Edits to a minibinder against a CENP-V/GFA domain-containing protein

The starting design was a helical minibinder of 67 residues, modeled with its second helix lying against a CENP-V/GFA domain-containing protein from Pleosporineae.

Target sequence, possibly a single domain of the protein: MSDASEQPQPSLPTFDPNNCQTYPASCHCGTIQYSVLLSPPLPEWKVVSCNCSICSRNGYLLVYPERSQLHMTSGEDQLKNYTFGKKRNLHKFCGRCGSSVFFDPRMKEYGDSPPAPDLLGVNIRMFHGVNLKELNIMHIEDPSPGKSEDREQSREVEK

Starting design: GVLEEEKKAKELIEELRKKKTILANIAIMMYYNYLDQVPDDPEDYTEDDEEYIRKVVENIEELLKQQ

All structures and effects were computed, and none was measured experimentally. Target residues are marked as such below; all others belong to the binder.

Along the second helix, Ile22 rested on target Pro40 and Trp45, Ile26 on target Val48 and Tyr64, and Met29 among target Tyr64, Phe103, Pro105, Leu119 and Leu120. The end of that helix met the target loop around Lys86 and Asn89, while the third helix reached target Pro143 and Arg151. Each variant was made from, and compared with, the best design so far, called the parent sequence.

The first variant combined L23K and D49K. Leu23 had touched target Pro10, and Asp49, in the third helix, had formed a salt bridge with target Arg151. Modeling suggested that the pair greatly loosened binding, and no reliable placement emerged. Lysine facing arginine may have turned attraction into repulsion, although the loss of the leucine could also have mattered.

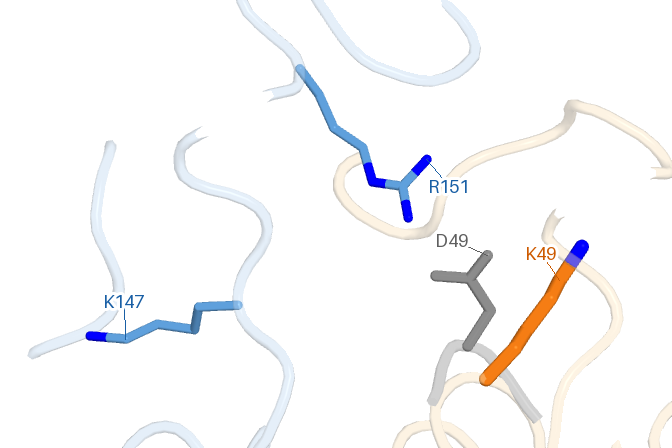
D49K near target Lys147 and Arg151, with the old side chain gray, the new one orange and target residues blue. In every panel, a dashed line is a polar contact in that particular model; the text goes by what most predictions agree on, which may be fewer bonds.

T21L changed a threonine at the start of the second helix that only grazed target Ser11, Leu12 and Thr14. Predicted binding was about the same, and the edit was not kept. The leucine settled against target Leu12 and Pro13, but this peripheral contact apparently added little.

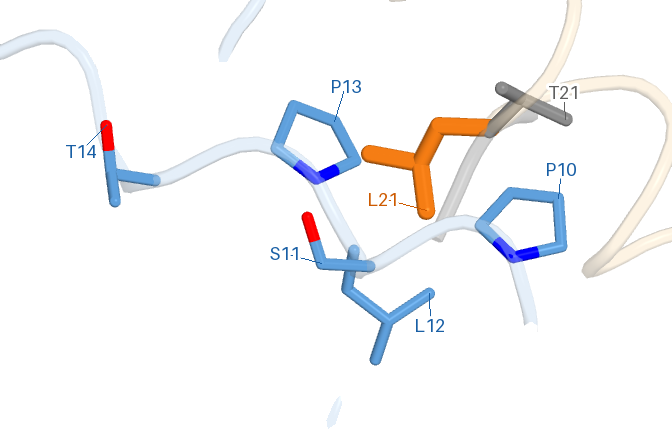
T21L beside target Pro10 through Thr14.

M29E, L35F and D40M came together. Met29 had occupied the hydrophobic patch around target Phe103, while Leu35 and Asp40 had leaned on target Lys86. In silico, affinity fell sharply, and the binder could not be placed with confidence. Burying a glutamate among nonpolar groups is costly and was a plausible cause, though it was not tested alone.

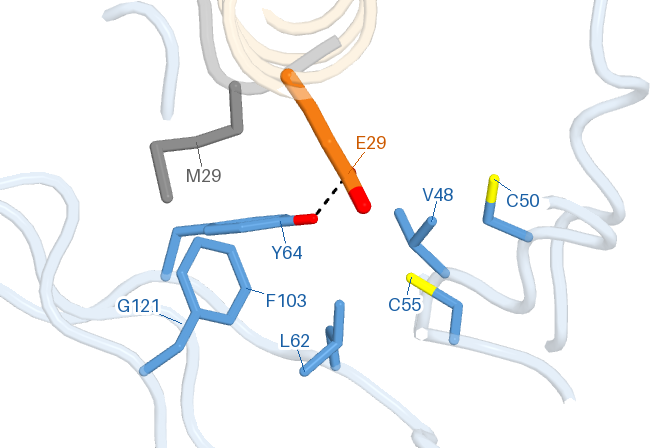
M29E among target residues including Val48, Leu62, Tyr64 and Phe103.

D40P altered the loop after the second helix, where the backbone of Asp40 had hydrogen-bonded to target Lys86. Binding was predicted to be roughly preserved, and the parent sequence stayed. Proline lost that bond but lay against target Gly85 and Lys86, suggesting that the aspartate was replaceable here.

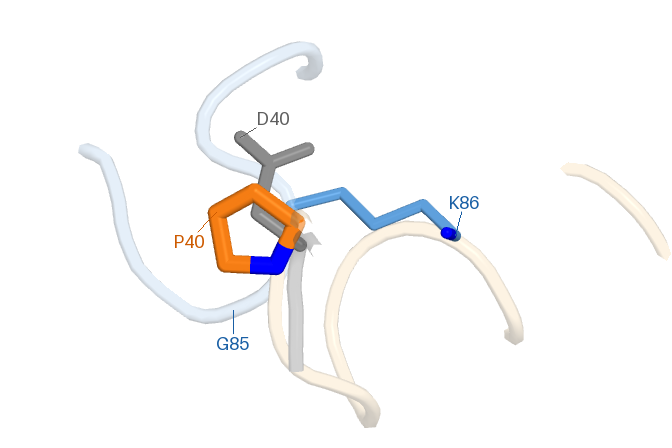
D40P next to target Gly85 and Lys86.

The next variant paired M30L in the second helix with K55R in the third. Met30 had contacted target Ile140, and Lys55 target Pro143. The modeled complex suggested tighter binding, and both edits were carried forward. The new residues kept the same partners, and Leu35 gained contact with target Asn89. These small differences neither explained the gain nor assigned it to either edit.

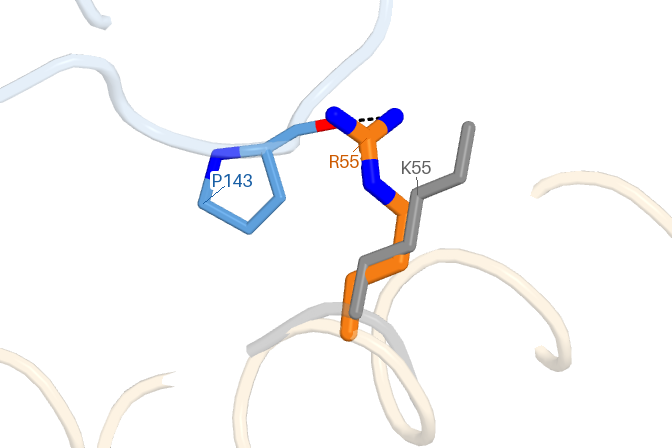
K55R beside target Pro143.

K20R, Y32R and D40L followed. Lys20 had skimmed target Leu12 through Thr14, and Asp40 had met target Lys86. Tyr32 had rested on target Pro105 and Met107, with hydrogen bonds to target Asn89 and Asp112. Computed binding was weaker. Arg20 gained a salt bridge to target Glu66, but Leu40 lost its backbone bond, and Arg32 sat close to target Arg88. Repulsion between those arginines may have contributed.

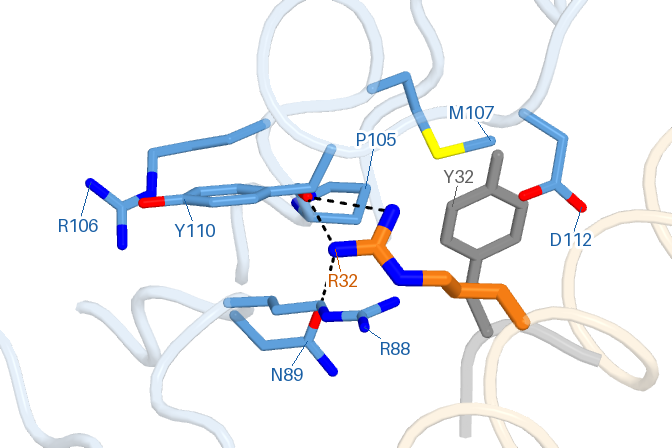
Y32R with target residues including Arg88, Pro105, Met107, Tyr110 and Asp112.

M29T and P39L replaced the methionine in the hydrophobic patch and a loop proline whose backbone had bonded to target Lys86. The calculations pointed to far lower affinity and gave no dependable pose. Threonine was probably too short and polar for the patch, but removing the proline might also have loosened the loop.

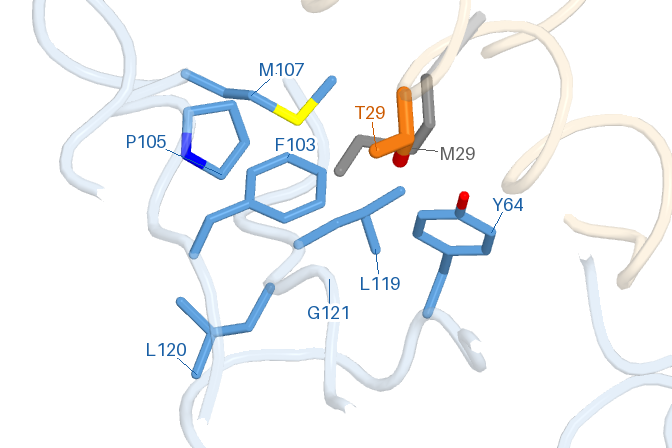
M29T among target residues including Tyr64, Phe103, Pro105 and Leu119.

M29I changed only that methionine, which had reached target Tyr64, Phe103, Pro105, Leu119 and Leu120. Binding was predicted to be impaired. Isoleucine touched target Tyr64, Met107 and Leu119 but no longer met target Phe103, Pro105 or Leu120. Hydrophobicity alone therefore seemed insufficient: methionine is long and flexible, whereas isoleucine carries its bulk near the backbone.

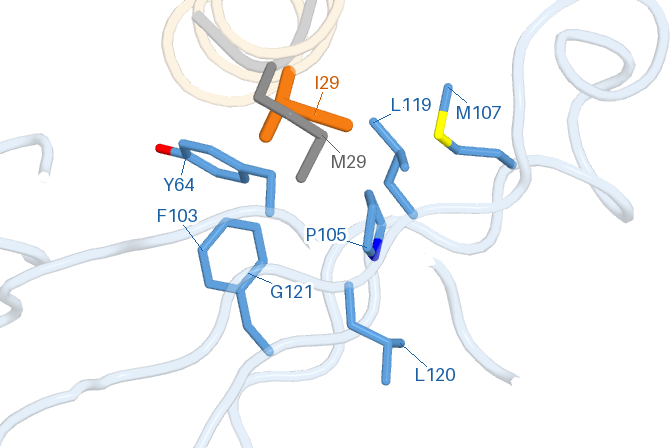
M29I with target residues including Tyr64, Phe103, Met107 and Leu120.

L35W enlarged a residue near the end of the second helix that had lain against target Arg88 and Asn89. The model suggested looser binding. Tryptophan spread onto target Pro105 and Tyr110, while Tyr32 lost its contact with target Pro105 and its hydrogen bond to target Asp112. The large ring may have gained surface by displacing a useful neighbor.

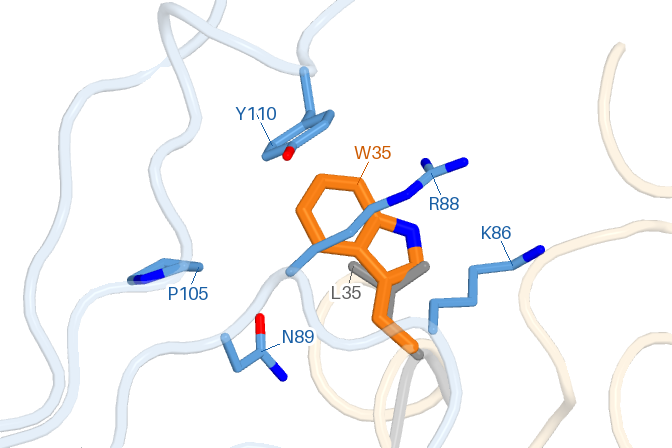
L35W beside target Lys86, Arg88, Asn89, Pro105 and Tyr110.

T21V and L30F changed the threonine brushing target Leu12 and the leucine on target Ile140. Predicted binding was much weaker. Val21 met target Leu12 and Pro13, and Phe30 stayed on target Ile140, but the binder shifted and lost contacts elsewhere, including that of Met29 with target Leu120. The bulkier phenylalanine may have forced the move, although the edits were not separated.

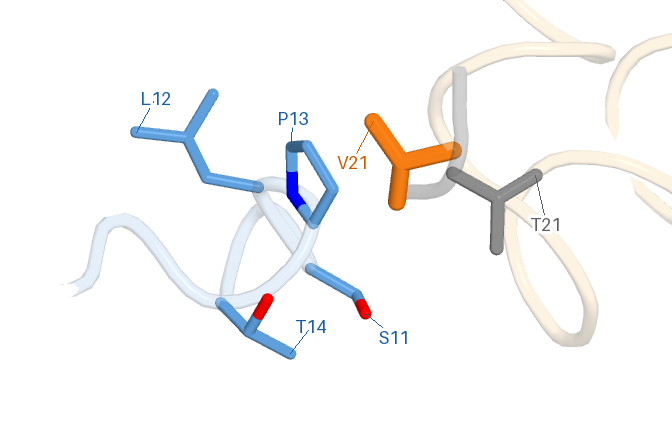
T21V next to target Ser11 through Thr14.

D36N removed a charge at the end of the second helix, where Asp36 had touched target Phe84 and hydrogen-bonded to target Asn89 and His91. In silico, affinity rose, and the edit joined the parent sequence. Asn36 bonded to the backbone of target Arg88 and Asn89, and its own backbone paired with that of target Lys86. Unlike a carboxylate, an amide can donate as well as accept hydrogen bonds, which likely suited this loop.

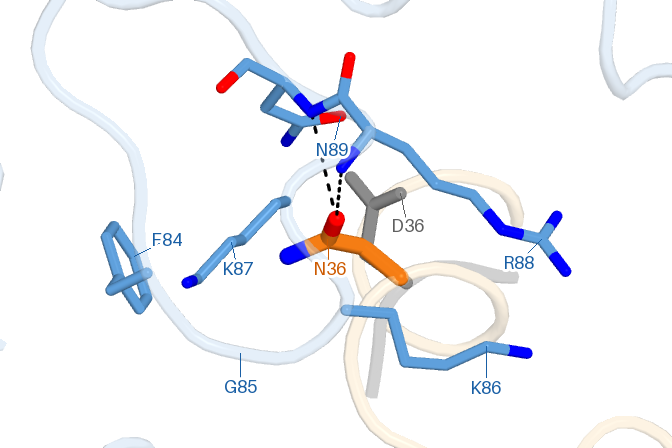
D36N along target Phe84 through Asn89, with the old binder overlaid on the new pose.

T21I returned to the threonine lying lightly against target Leu12 and Pro13. Modeled binding was essentially preserved, and the edit was not adopted. Isoleucine found no consistent partner, again suggesting little value in extra hydrophobic bulk here.

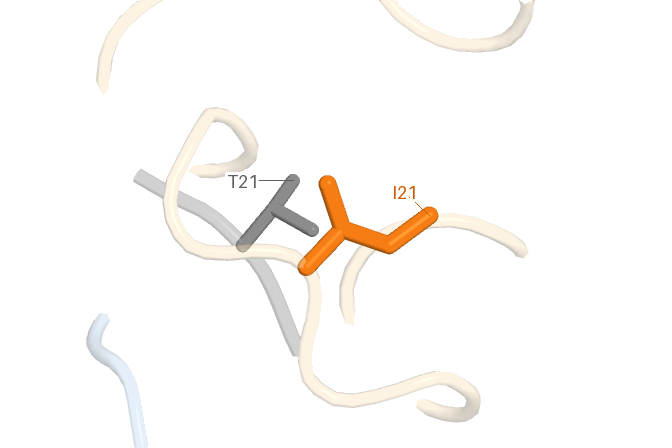
T21I, with no target residue near enough to be drawn.

N36H replaced the asparagine bonded to the backbone of target Lys86, Arg88 and Asn89. The modeled complex indicated looser binding. Histidine lay against target Arg88 and Asn89 and hydrogen-bonded to the latter, but the bonds to the target backbone disappeared. Its ring probably could not match the geometry of the smaller amide.

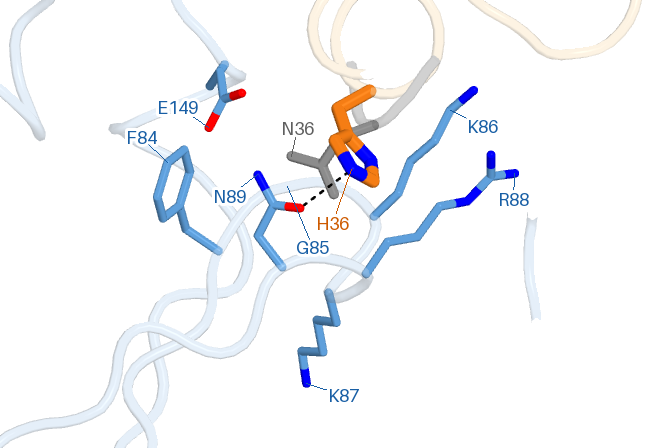
N36H near target Phe84 through Asn89 and Glu149.

N59Q lengthened a third-helix side chain that had only just reached target Ile140, Glu141 and Pro143. Predicted binding was stronger, and the edit was kept. Glutamine hydrogen-bonded to the backbone of target Glu141 and rested on target Pro143. The extra methylene apparently brought the same amide within bonding range.

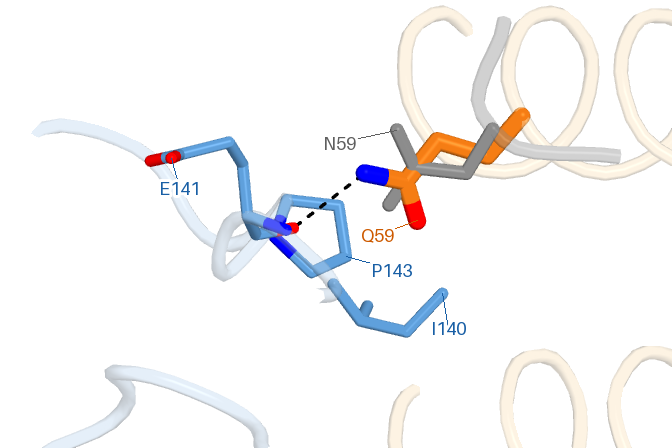
N59Q beside target Ile140, Glu141 and Pro143.

Y32V was combined with N36D. Tyr32 had covered target Met107, Asp112 and Ala116, while Asn36 had bonded to the backbone of target Phe84, Lys86, Arg88 and Asn89. Computed affinity fell. Valine retained only target Met107, and aspartate lost the bonds to target Phe84 and Asn89. Either loss could have contributed, and the second agreed with the earlier preference for asparagine.

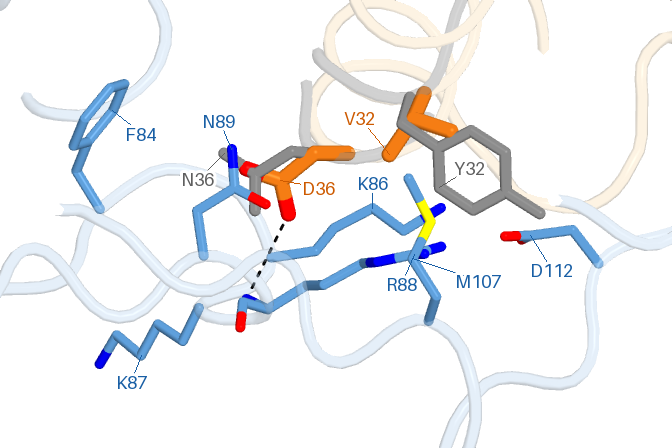
N36D and Y32V with target residues including Phe84, Arg88, Asn89, Met107 and Asp112.

Another variant carried R17K, N36D and R55K. Arg17, in the first helix, had touched target Leu12 and Pro117, Asn36 had held the target loop around Arg88, and Arg55 had spanned target Pro143 and Pro145. Binding was predicted to be severely impaired. The binder shifted, Lys17 bonded to the backbone of target Asp112, Asp36 returned to target Asn89 and His91, and Lys55 lost target Pro145. Releasing the loop backbone plausibly accounted for part of the decline.

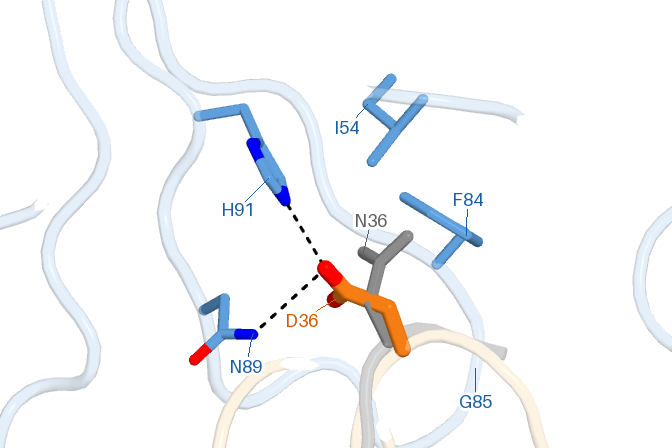
N36D near target Ile54, Phe84, Gly85, Asn89 and His91, with the old binder overlaid on the new pose.

T21G removed the side chain that had grazed target Leu12 and Pro13. The model suggested that this loosened binding. Glycine made only marginal contact, while Asn25 lost its bond to the backbone of target Leu12, and Asn36 its bonds to target Phe84 and Lys86. Added flexibility may have unsettled the helix in this sequence context, but the local contacts offered no clear explanation.

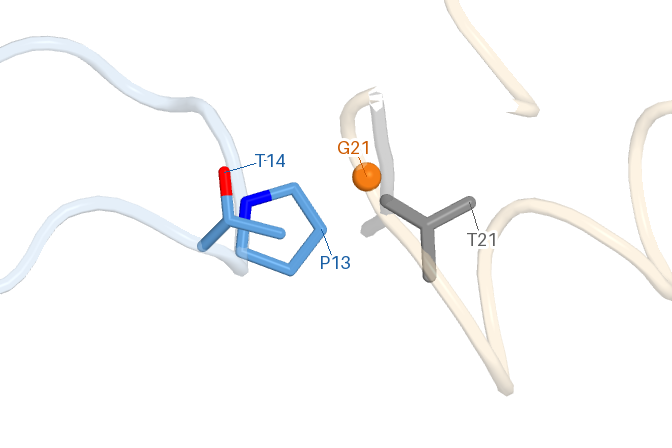
T21G beside target Pro13 and Thr14.

R17E and I26M changed the arginine on target Leu12 and Pro117 and the isoleucine on target Val48 and Tyr64. Expected binding was weaker. Glu17 kept only target Pro117, whereas Met26 retained its partners and added target Met138. The charge reversal may have been unfavorable in the region of target Asp112, or methionine may have fitted less snugly.

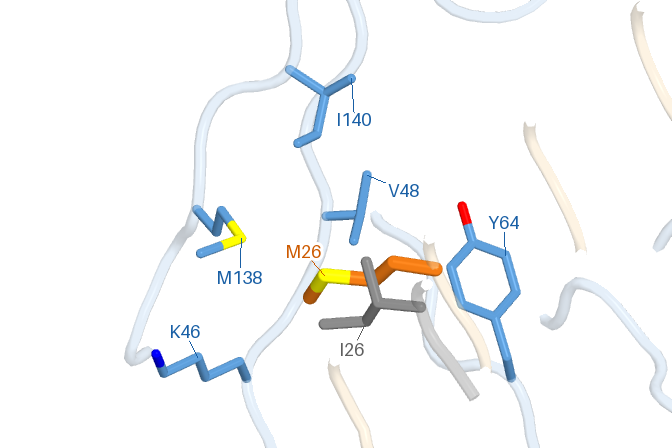
I26M among target Lys46, Val48, Tyr64, Met138 and Ile140.

K20N, T21G and L35K were made together. Lys20, in the loop before the second helix, had rested on target Leu12, Thr21 had skimmed target Leu12 and Pro13, and Leu35 had by then come to lie on target Asp112. In silico, affinity rose, and all three edits were kept. Asn20 and Gly21 made little contact, and the backbone of Lys35 bonded to target Lys86. Elsewhere, Lys10 gained a salt bridge with target Asp112, and Tyr32 settled on target Pro105 and bonded to its backbone. Since T21G alone had been unfavorable, the gain presumably depended on one or both accompanying edits, perhaps through this rearrangement.

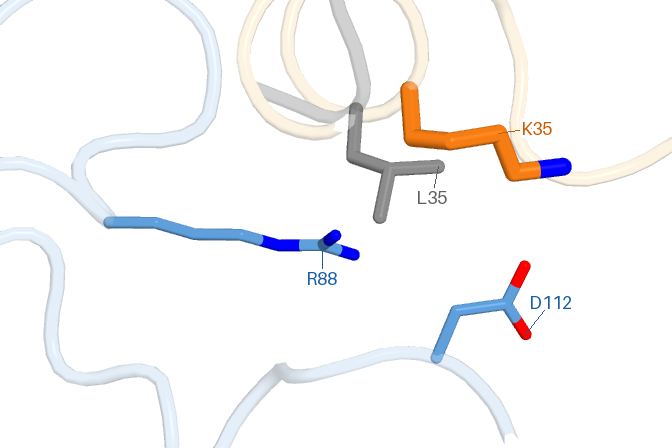
L35K near target Arg88 and Asp112.

That variant was the best overall, with a confidently modeled interface and far better predicted binding than the starting design. It carried K20N, T21G, M30L, L35K, D36N, K55R and N59Q.

Final design: GVLEEEKKAKELIEELRKKNGILANIAIMLYYNYKNQVPDDPEDYTEDDEEYIRRVVEQIEELLKQQ

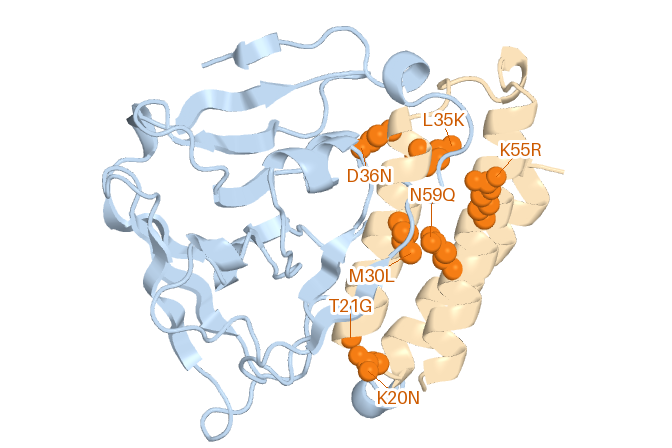
The final complex, with the target pale blue, the binder pale orange and side chains that differ from the start as orange spheres.

For this target, the predictions favored a hydrophobic face on the second helix, centered on a long, flexible Met29 reaching target Tyr64, Phe103 and Pro105. Ile22, Ile26 and Ile28 flanked it, and an aromatic Tyr32 covered target Pro105, Met107 and Tyr110, although none of those was edited alone. The clearest gains came from amides that reached the target backbone: Asn36 at the loop around target Arg88, where its exact bonds varied between models, and Gln59 at target Glu141. The favored design also laid Leu30, Tyr52 and Arg55 against target Pro143, and paired Lys10 with target Asp112 and Asp49 with target Arg151.

The predictions disfavored every replacement tried for Met29, tryptophan at position 35, and aspartate or histidine at 36. Combined edits argued less directly against phenylalanine at 30, replacing Arg17 or Tyr32, and positive side chains facing target Arg88 or Arg151. Larger hydrophobic residues at 21 and proline at 40 brought no predicted benefit.